Antibody Fv substitutions against a bacterial short-chain dehydrogenase

The target is a bacterial short-chain dehydrogenase.

Target sequence: MALLPHLKQGSKVANITSRMGSIADNGSGGYYGYRMSKAALNIASVSLAKDLLPKGVAVGIIHPGFVQTDMVGGAGDISADTAASRIKTRIDELTLETSGTFWHSNGEVLPW

Starting Fv, with heavy chain (HC) and light chain (LC) each numbered sequentially: VH: QVQLQQSRAELARPGASVKMSCKASGYTFTIYFMQWVKQRPGQALEWIGYIDMRSGTTKNNQKFKDKATLTADKSSSTAYMQLSSLTSDDSAVYYCARGFKFPTYWGQGTTLTVSS VL: DIVLTQSPAILSVTPGDSVSLSCRASQSIYIYLHWYQQRSHESPRLLITYAQFLASGIPSRFSGNGSGTDFTLNINSVETEDFGMYFCQQSDNHPLTFGGGTKLEIK

Computed backbone of the complex, before any changes:
Amino acid sequence: MALLPHLKQGSKVANITSRMGSIADNGSGGYYGYRMSKAALNIASVSLAKDLLPKGVAVGIIHPGFVQTDMVGGAGDISADTAASRIKTRIDELTLETSGTFWHSNGEVLPW
Amino acid sequence: QVQLQQSRAELARPGASVKMSCKASGYTFTIYFMQWVKQRPGQALEWIGYIDMRSGTTKNNQKFKDKATLTADKSSSTAYMQLSSLTSDDSAVYYCARGFKFPTYWGQGTTLTVSS
Amino acid sequence: DIVLTQSPAILSVTPGDSVSLSCRASQSIYIYLHWYQQRSHESPRLLITYAQFLASGIPSRFSGNGSGTDFTLNINSVETEDFGMYFCQQSDNHPLTFGGGTKLEIK
């Protein structure tokens, strides 16, 4: 929480998480460590959103999409440039009203 | 700048149906939720429900579940509300309003008068 | 349903007076309380979000405070354009509900 003294009304925080942290969307199982880490980030981000709301700070909780990276050997649905652009759009559009919502970078609301 | 243009005043007979519209302009893409609110003179404002303009998904106040049907035409950025089986209790001003969790910007309202 | 009770129902004042309008919720709604102004023959206009944050374009003579069940809208030095109805509205739970309103009128 070292950033809290620097956040003020109008500030935005974006946490990049994963659809794989969704309990409702977990149809395939597996990936225990990864799913647990992203579920933990999701709930921590929701708590942060609630704590920062009285300070006028919005928190975005964003799944980037299945991104083509070296880590997945080029597999993936979208390029890194496309993912970055979509994430920027979500952050630009983030408001106190939409704070604490779980988003796909494409603009869809994801289930927890 | 966001603009919401609602359809003109309606006069209807009991038992009929009416469909009113709310056309949005000035939006950039993101969250397109349209809220609907009923206002009768001397009574509290009543939330009818909302529609997600992108997906067509709706949430209705249980009080209006058999009265109001919310739809949208994404290509024309227009939301619709159909009121069925009209009675004199349906006489009111009906507002559309943009907003994700609650109304943030309101249309000018459509007055509905139901008389025999 | 969450009931919002506004008081007073009518508040008669002279321009330049400062006033406070009350909204009380039937259960805790944290800070999920919003304020609207409705002038005669106009649609509602958002004034305050989340109990305290001024909406875009709203003059600084408006302010809000409160949390839980008790909320206040303050108007410092009422101007002639401020006369009309004021509504609170909660977004803590569905259905969304509105208070019955306070009419601010010229004495």

Nothing here is measured: all structures and all effects on binding are model predictions.

1. Predicted affinity following HC F29->S and HC D52->N turns out higher. HC F29, in CDR-H1, only grazes target E93, and neither new side chain holds a steady contact. The gains lie elsewhere: HC R54 hydrogen-bonds to the backbone of target N106, HC F100 packs against target W103, and LC Y30 against target P54. The benefit appears indirect and cannot be assigned to either substitution. This variant becomes the working design.

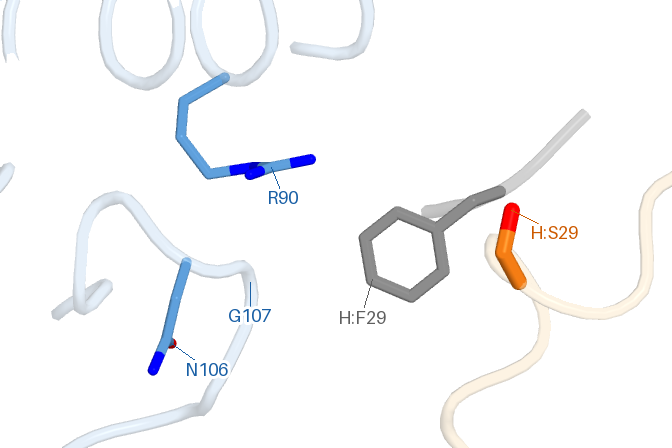
HC F29->S with target R90, N106 and G107, showing the old side chain in gray, the new one in orange and target residues in blue. In every panel, a dashed line is a polar contact in that particular model; the discussion ignores those that don't recur across predictions.

2. Judged against the working design, LC Y30->I with LC Y50->R confers greatly diminished predicted binding. LC Y30 had hydrogen-bonded to the backbone of target K50 and rested on P54, while LC Y50, in CDR-L2, lay against target L53, L96 and E97. The variant cannot be placed reliably on the target. Losing a hydroxyl at one position and bringing charge to two leucines at the other are both plausible causes.

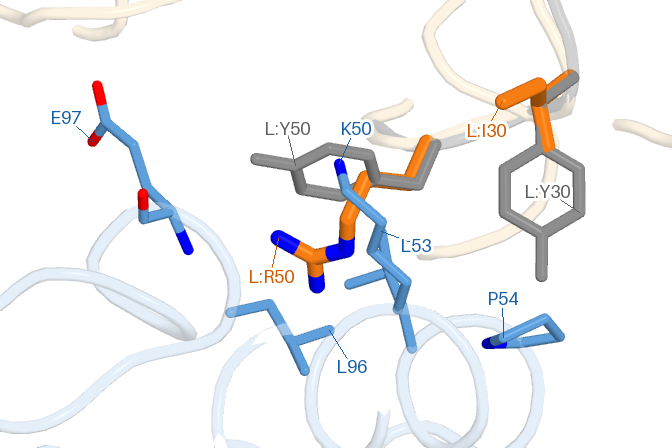
LC Y50->R and LC Y30->I, overlaid on the earlier pose, with target K50, L53, P54, L96 and E97.

3. Introducing HC Y32->L and LC F53->K decreases predicted affinity. Leucine still touches target W103 but cannot make the tyrosine's hydrogen bond to target E93. The LC F53 ring covered target Q9, P54, G56 and L96, whereas lysine reaches only L96, suggesting that a flexible, charged chain suits this largely nonpolar patch poorly. Backbone hydrogen bonds to target N106 and P54 also disappear.

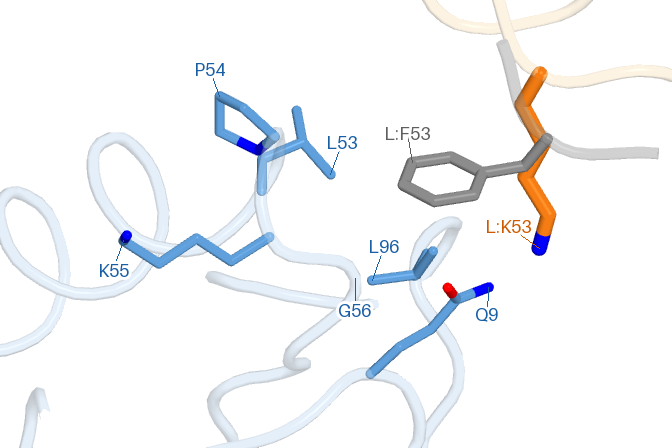
LC F53->K with target Q9, L53, P54, G56 and L96.

4. Computed affinity following HC F102->L is essentially unchanged. Leucine lies against target E97 as phenylalanine did, and its backbone adds a hydrogen bond to that residue. An aromatic ring seems unnecessary at this CDR-H3 position, but the working design keeps F102.

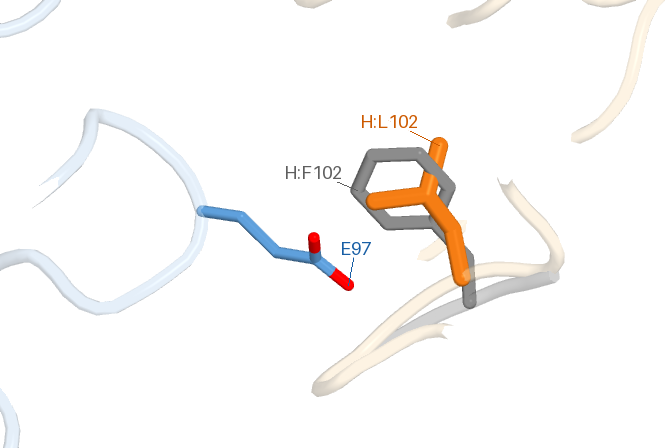
HC F102->L with target E97.

5. Relative to the working design, HC F100->G with LC F53->K is predicted to bind far more weakly. HC F100, in CDR-H3, had spanned target loop residues E97, T98, T101, W103 and V109, with a backbone hydrogen bond to E97. Glycine removes the entire side chain and may loosen the CDR, while lysine again replaces the LC ring. No dependable binding pose emerges.

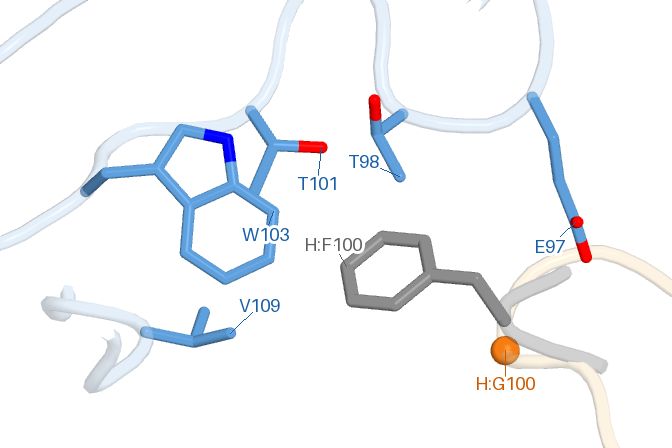
HC F100->G, overlaid on the earlier pose, with target E97, T98, T101, W103 and V109.

6. Introducing LC Q52->F leaves predicted affinity about the same. The glutamine's hydrogen bond to the backbone of target P54 is lost, and phenylalanine finds no lasting contact. That bond probably contributes little. The substitution is not retained.

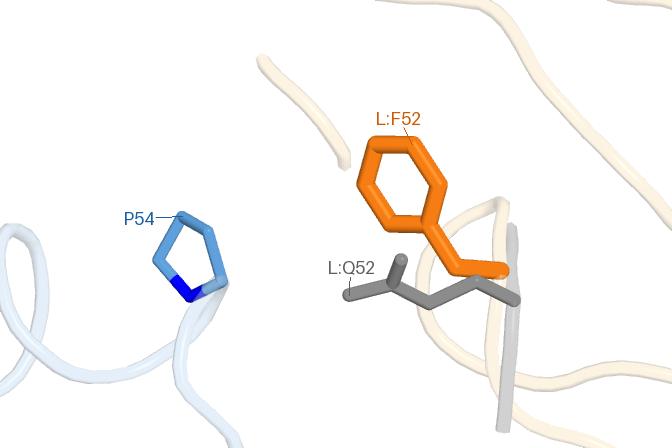
LC Q52->F with target P54.

7. Modelled affinity following HC K101->R and LC Q52->R shows no clear change. HC R101 keeps the lysine's main-chain hydrogen bond to target E97 and adds bonds to target T101 and the backbones of E97 and S99, as befits a group with several donors. However, LC R52 merely brushes target P54, and HC R54 loses its bond to target N106. Gains and losses may cancel, and neither substitution is kept.

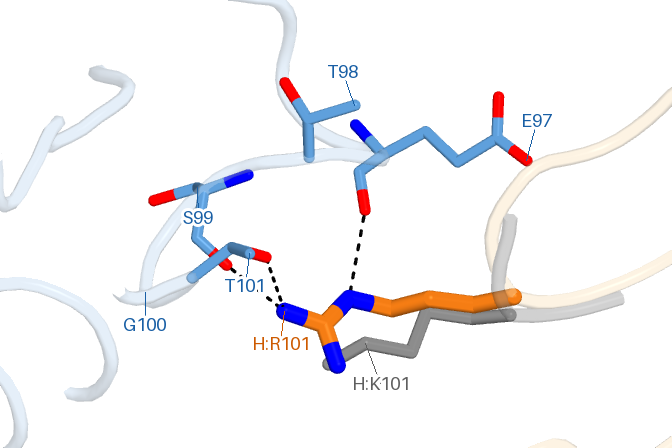
HC K101->R with target E97, S99 and T101.

8. Against the working design, HC F100->T confers diminished predicted binding. The backbone hydrogen bond to target E97 survives, but the ring's packing from E97 to V109 is gone. New hydrogen bonds from HC Y27 to target E93 and from HC K101 to the backbone of target S99 do not compensate. This single substitution points to the phenylalanine's broad nonpolar surface as important.

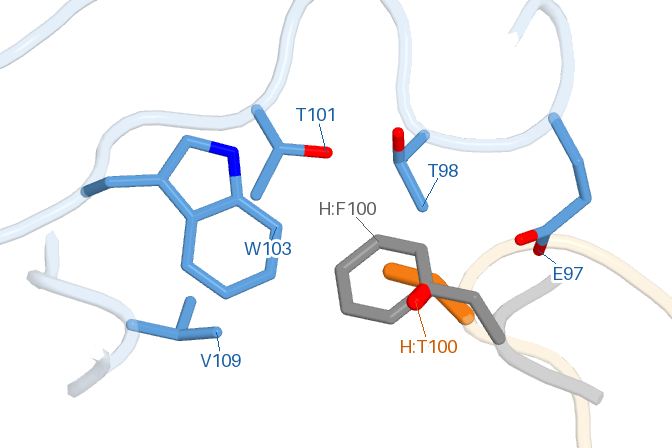
HC F100->T with target E97, T98, T101, W103 and V109.

9. Introducing HC Y32->E, HC F100->H and LC F53->H lowers the expected affinity. HC E32 touches target W103 and V109 and bonds to the V109 backbone, but gives up target E93. HC H100 bonds to target T101 yet no longer reaches W103 or V109. LC H53 bonds to the backbones of target L53 and P54 but packs only against L96, and LC Y30 loses its contacts. Taken together, the new polar bonds seem a poor exchange for aromatic packing.

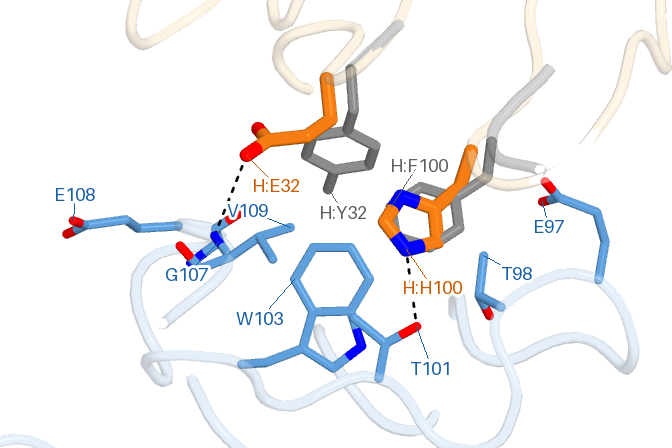
HC F100->H and HC Y32->E with target E97, T101, W103 and V109.

10. Predicted affinity following HC G99->H, HC K101->H and HC T104->Y turns out much lower, with no credible pose. HC K101 had packed against target E97 and bonded to it through the main chain, while HC G99 and T104 scarcely touched it. Three new rings may crowd or reshape CDR-H3, and the lysine's positive charge is largely lost.

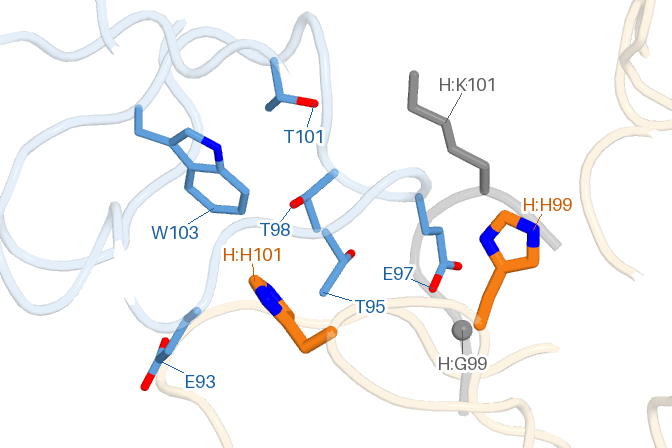
HC K101->H and HC G99->H, overlaid on the earlier pose, with target E93, E97, T101 and W103.

11. Judged against the working design, HC F100->S with LC Y50->K confers sharply diminished binding in the model, which finds no convincing pose. Serine is too small to cover target W103 and V109, and lysine replaces the ring beside target L53 and L96. Both chains thus lose an aromatic contact at once, which probably explains the size of the drop.

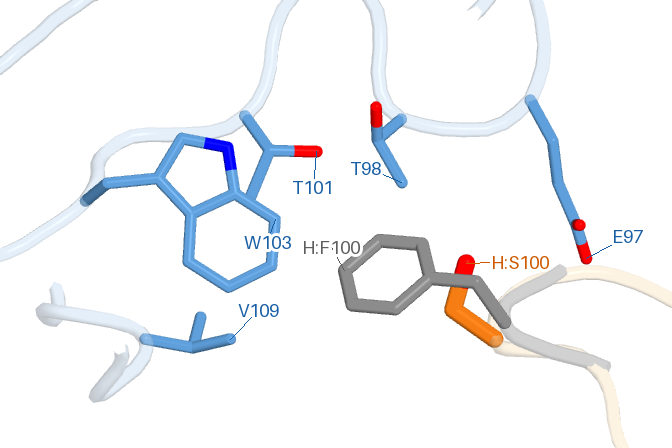
HC F100->S, overlaid on the earlier pose, with target E97, T98, T101, W103 and V109.

12. Introducing HC F100->R and LC Y30->D decreases computed affinity. Arginine keeps the backbone bond to target E97 and adds a hydrogen bond to T101, but reproduces none of the ring's packing, so size alone appears insufficient. LC D30 makes no steady contact where tyrosine engaged target K50 and P54, and LC Y32 loses its hydrogen bond to target K50.

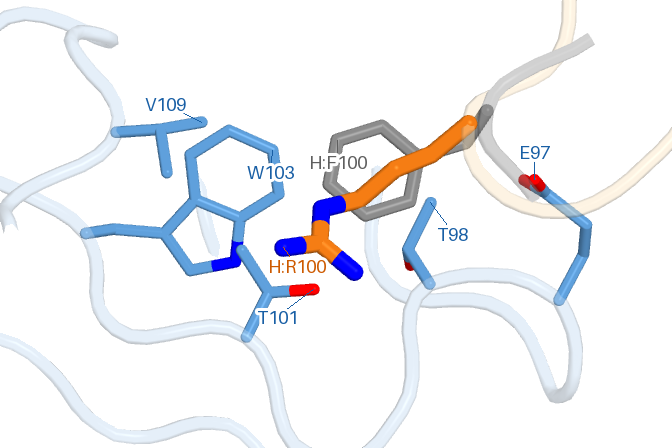
HC F100->R with target E97, T98, T101, W103 and V109.

13. Predicted affinity following HC T57->K, HC K101->R and LC I31->L is higher. HC R101 again bonds to target T101 and the backbones of E97 and S99, this time also preserving the packing against E97. LC L31 meets target L53 and P54 as isoleucine did, and position 57 in CDR-H2 has no steady contact before or after. The arginine network is the most visible change, but it brought no net gain in variant 7, so credit remains shared. All three enter the working design.

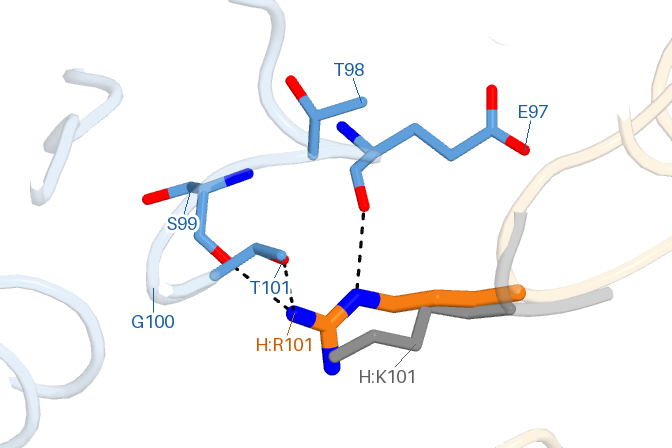
HC K101->R with target E97, S99, G100 and T101.

14. Compared with the new working design, HC T104->K confers no appreciable change in predicted binding. Lysine forms a salt bridge with target E97, which threonine hardly reached, but HC R101 loses its main-chain bond to the same residue. One interaction appears to replace the other, and T104 stays.

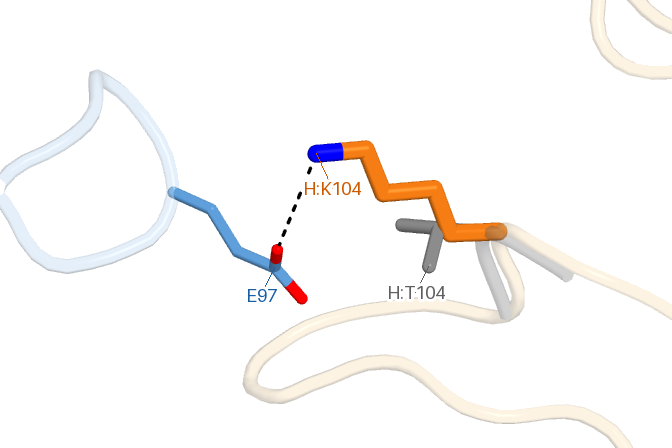
HC T104->K with target E97.

15. Introducing HC R101->Y, HC F102->V and LC Y50->V greatly decreases predicted affinity. HC Y101 only skims target E97, T98 and T101, with none of the arginine's hydrogen bonds. HC V102 packs against target E97, but HC F100 loses its hold there. LC V50 still meets target L53 and L96, while losing E97 and a bond to the L96 backbone. Although LC T49 gains a bond to target E97, the weakened grip on this loop is a likely cause.

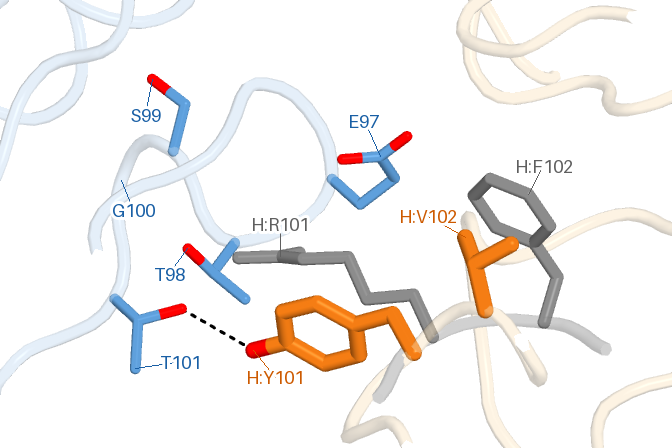
HC R101->Y and HC F102->V with target E97, T98, S99 and T101.

16. Modelled affinity following HC P103->A turns out higher. Neither residue contacts the target steadily, so removing the proline's backbone constraint may let CDR-H3 and its neighbors settle differently. HC S29 and the HC T30 backbone gain hydrogen bonds to target E93, and HC F33 packs against target W103, while contacts with target G107 and T98 lapse. The substitution joins the working design.

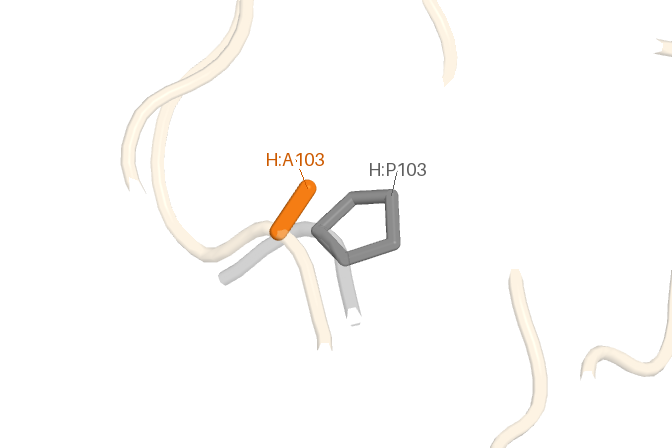
HC P103->A, with no target residue near enough to be drawn.

17. Judged against the working design, HC R101->D confers far weaker predicted binding and yields no reliable pose. Aspartate is short and lacks the side-chain donors that arginine offered target E97, S99 and T101. It also places a negative charge near target E97, where repulsion is likely. R101 is kept.

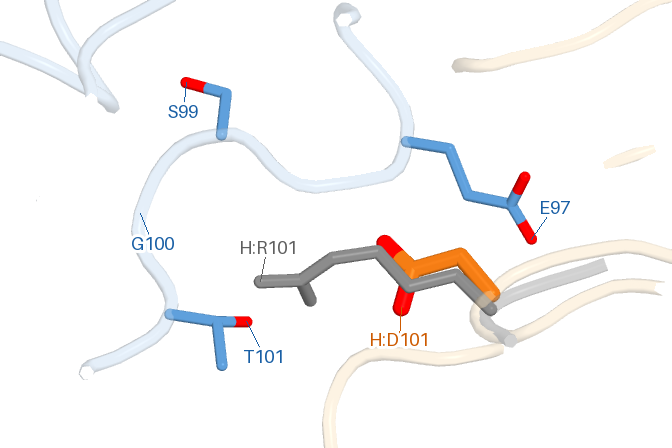
HC R101->D, overlaid on the earlier pose, with target E97, S99, G100 and T101.

The best design is variant 16, carrying HC F29->S, D52->N, T57->K, K101->R and P103->A, and LC I31->L. It is predicted to bind far better than the starting Fv, with moderate confidence in the modelled interface.

Final sequence: VH: QVQLQQSRAELARPGASVKMSCKASGYTSTIYFMQWVKQRPGQALEWIGYINMRSGKTKNNQKFKDKATLTADKSSSTAYMQLSSLTSDDSAVYYCARGFRFATYWGQGTTLTVSS VL: DIVLTQSPAILSVTPGDSVSLSCRASQSIYLYLHWYQQRSHESPRLLITYAQFLASGIPSRFSGNGSGTDFTLNINSVETEDFGMYFCQQSDNHPLTFGGGTKLEIK

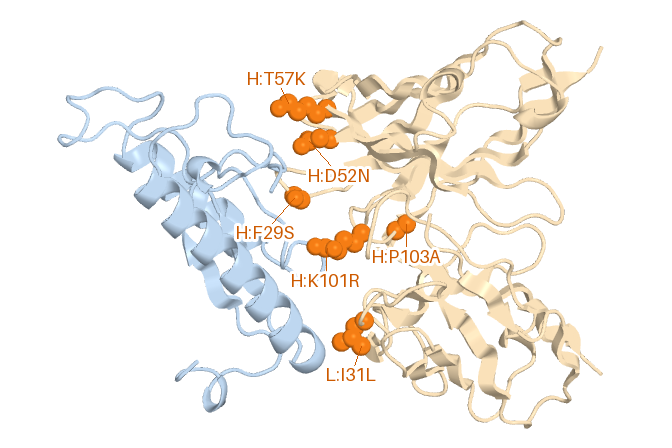
The final complex, with the target in pale blue, the binder in pale orange and side chains that differ from the start as orange spheres.

The predictions favor a binder centered on the target loop around E97. HC 100 prefers phenylalanine, covering target T101, W103 and V109, and HC 101 prefers a long, positive hydrogen-bond donor such as arginine or lysine. On the LC, the favored designs keep aromatic Y50 and F53 against the patch formed by target L53, P54 and L96, with Y30 and Y32 bonding to target K50, although the substitutions at LC 30, 50 and 53 were never tested alone. Small hydroxyl-bearing residues at HC 29 and 30 engage the target helix at E93, and alanine is preferred to proline at HC 103. HC 102, HC 104 and LC 52 tolerate some change. The predictions disfavor an acidic residue at HC 101, several added rings in CDR-H3, and trading aromatic packing for small or charged side chains, even when new hydrogen bonds result.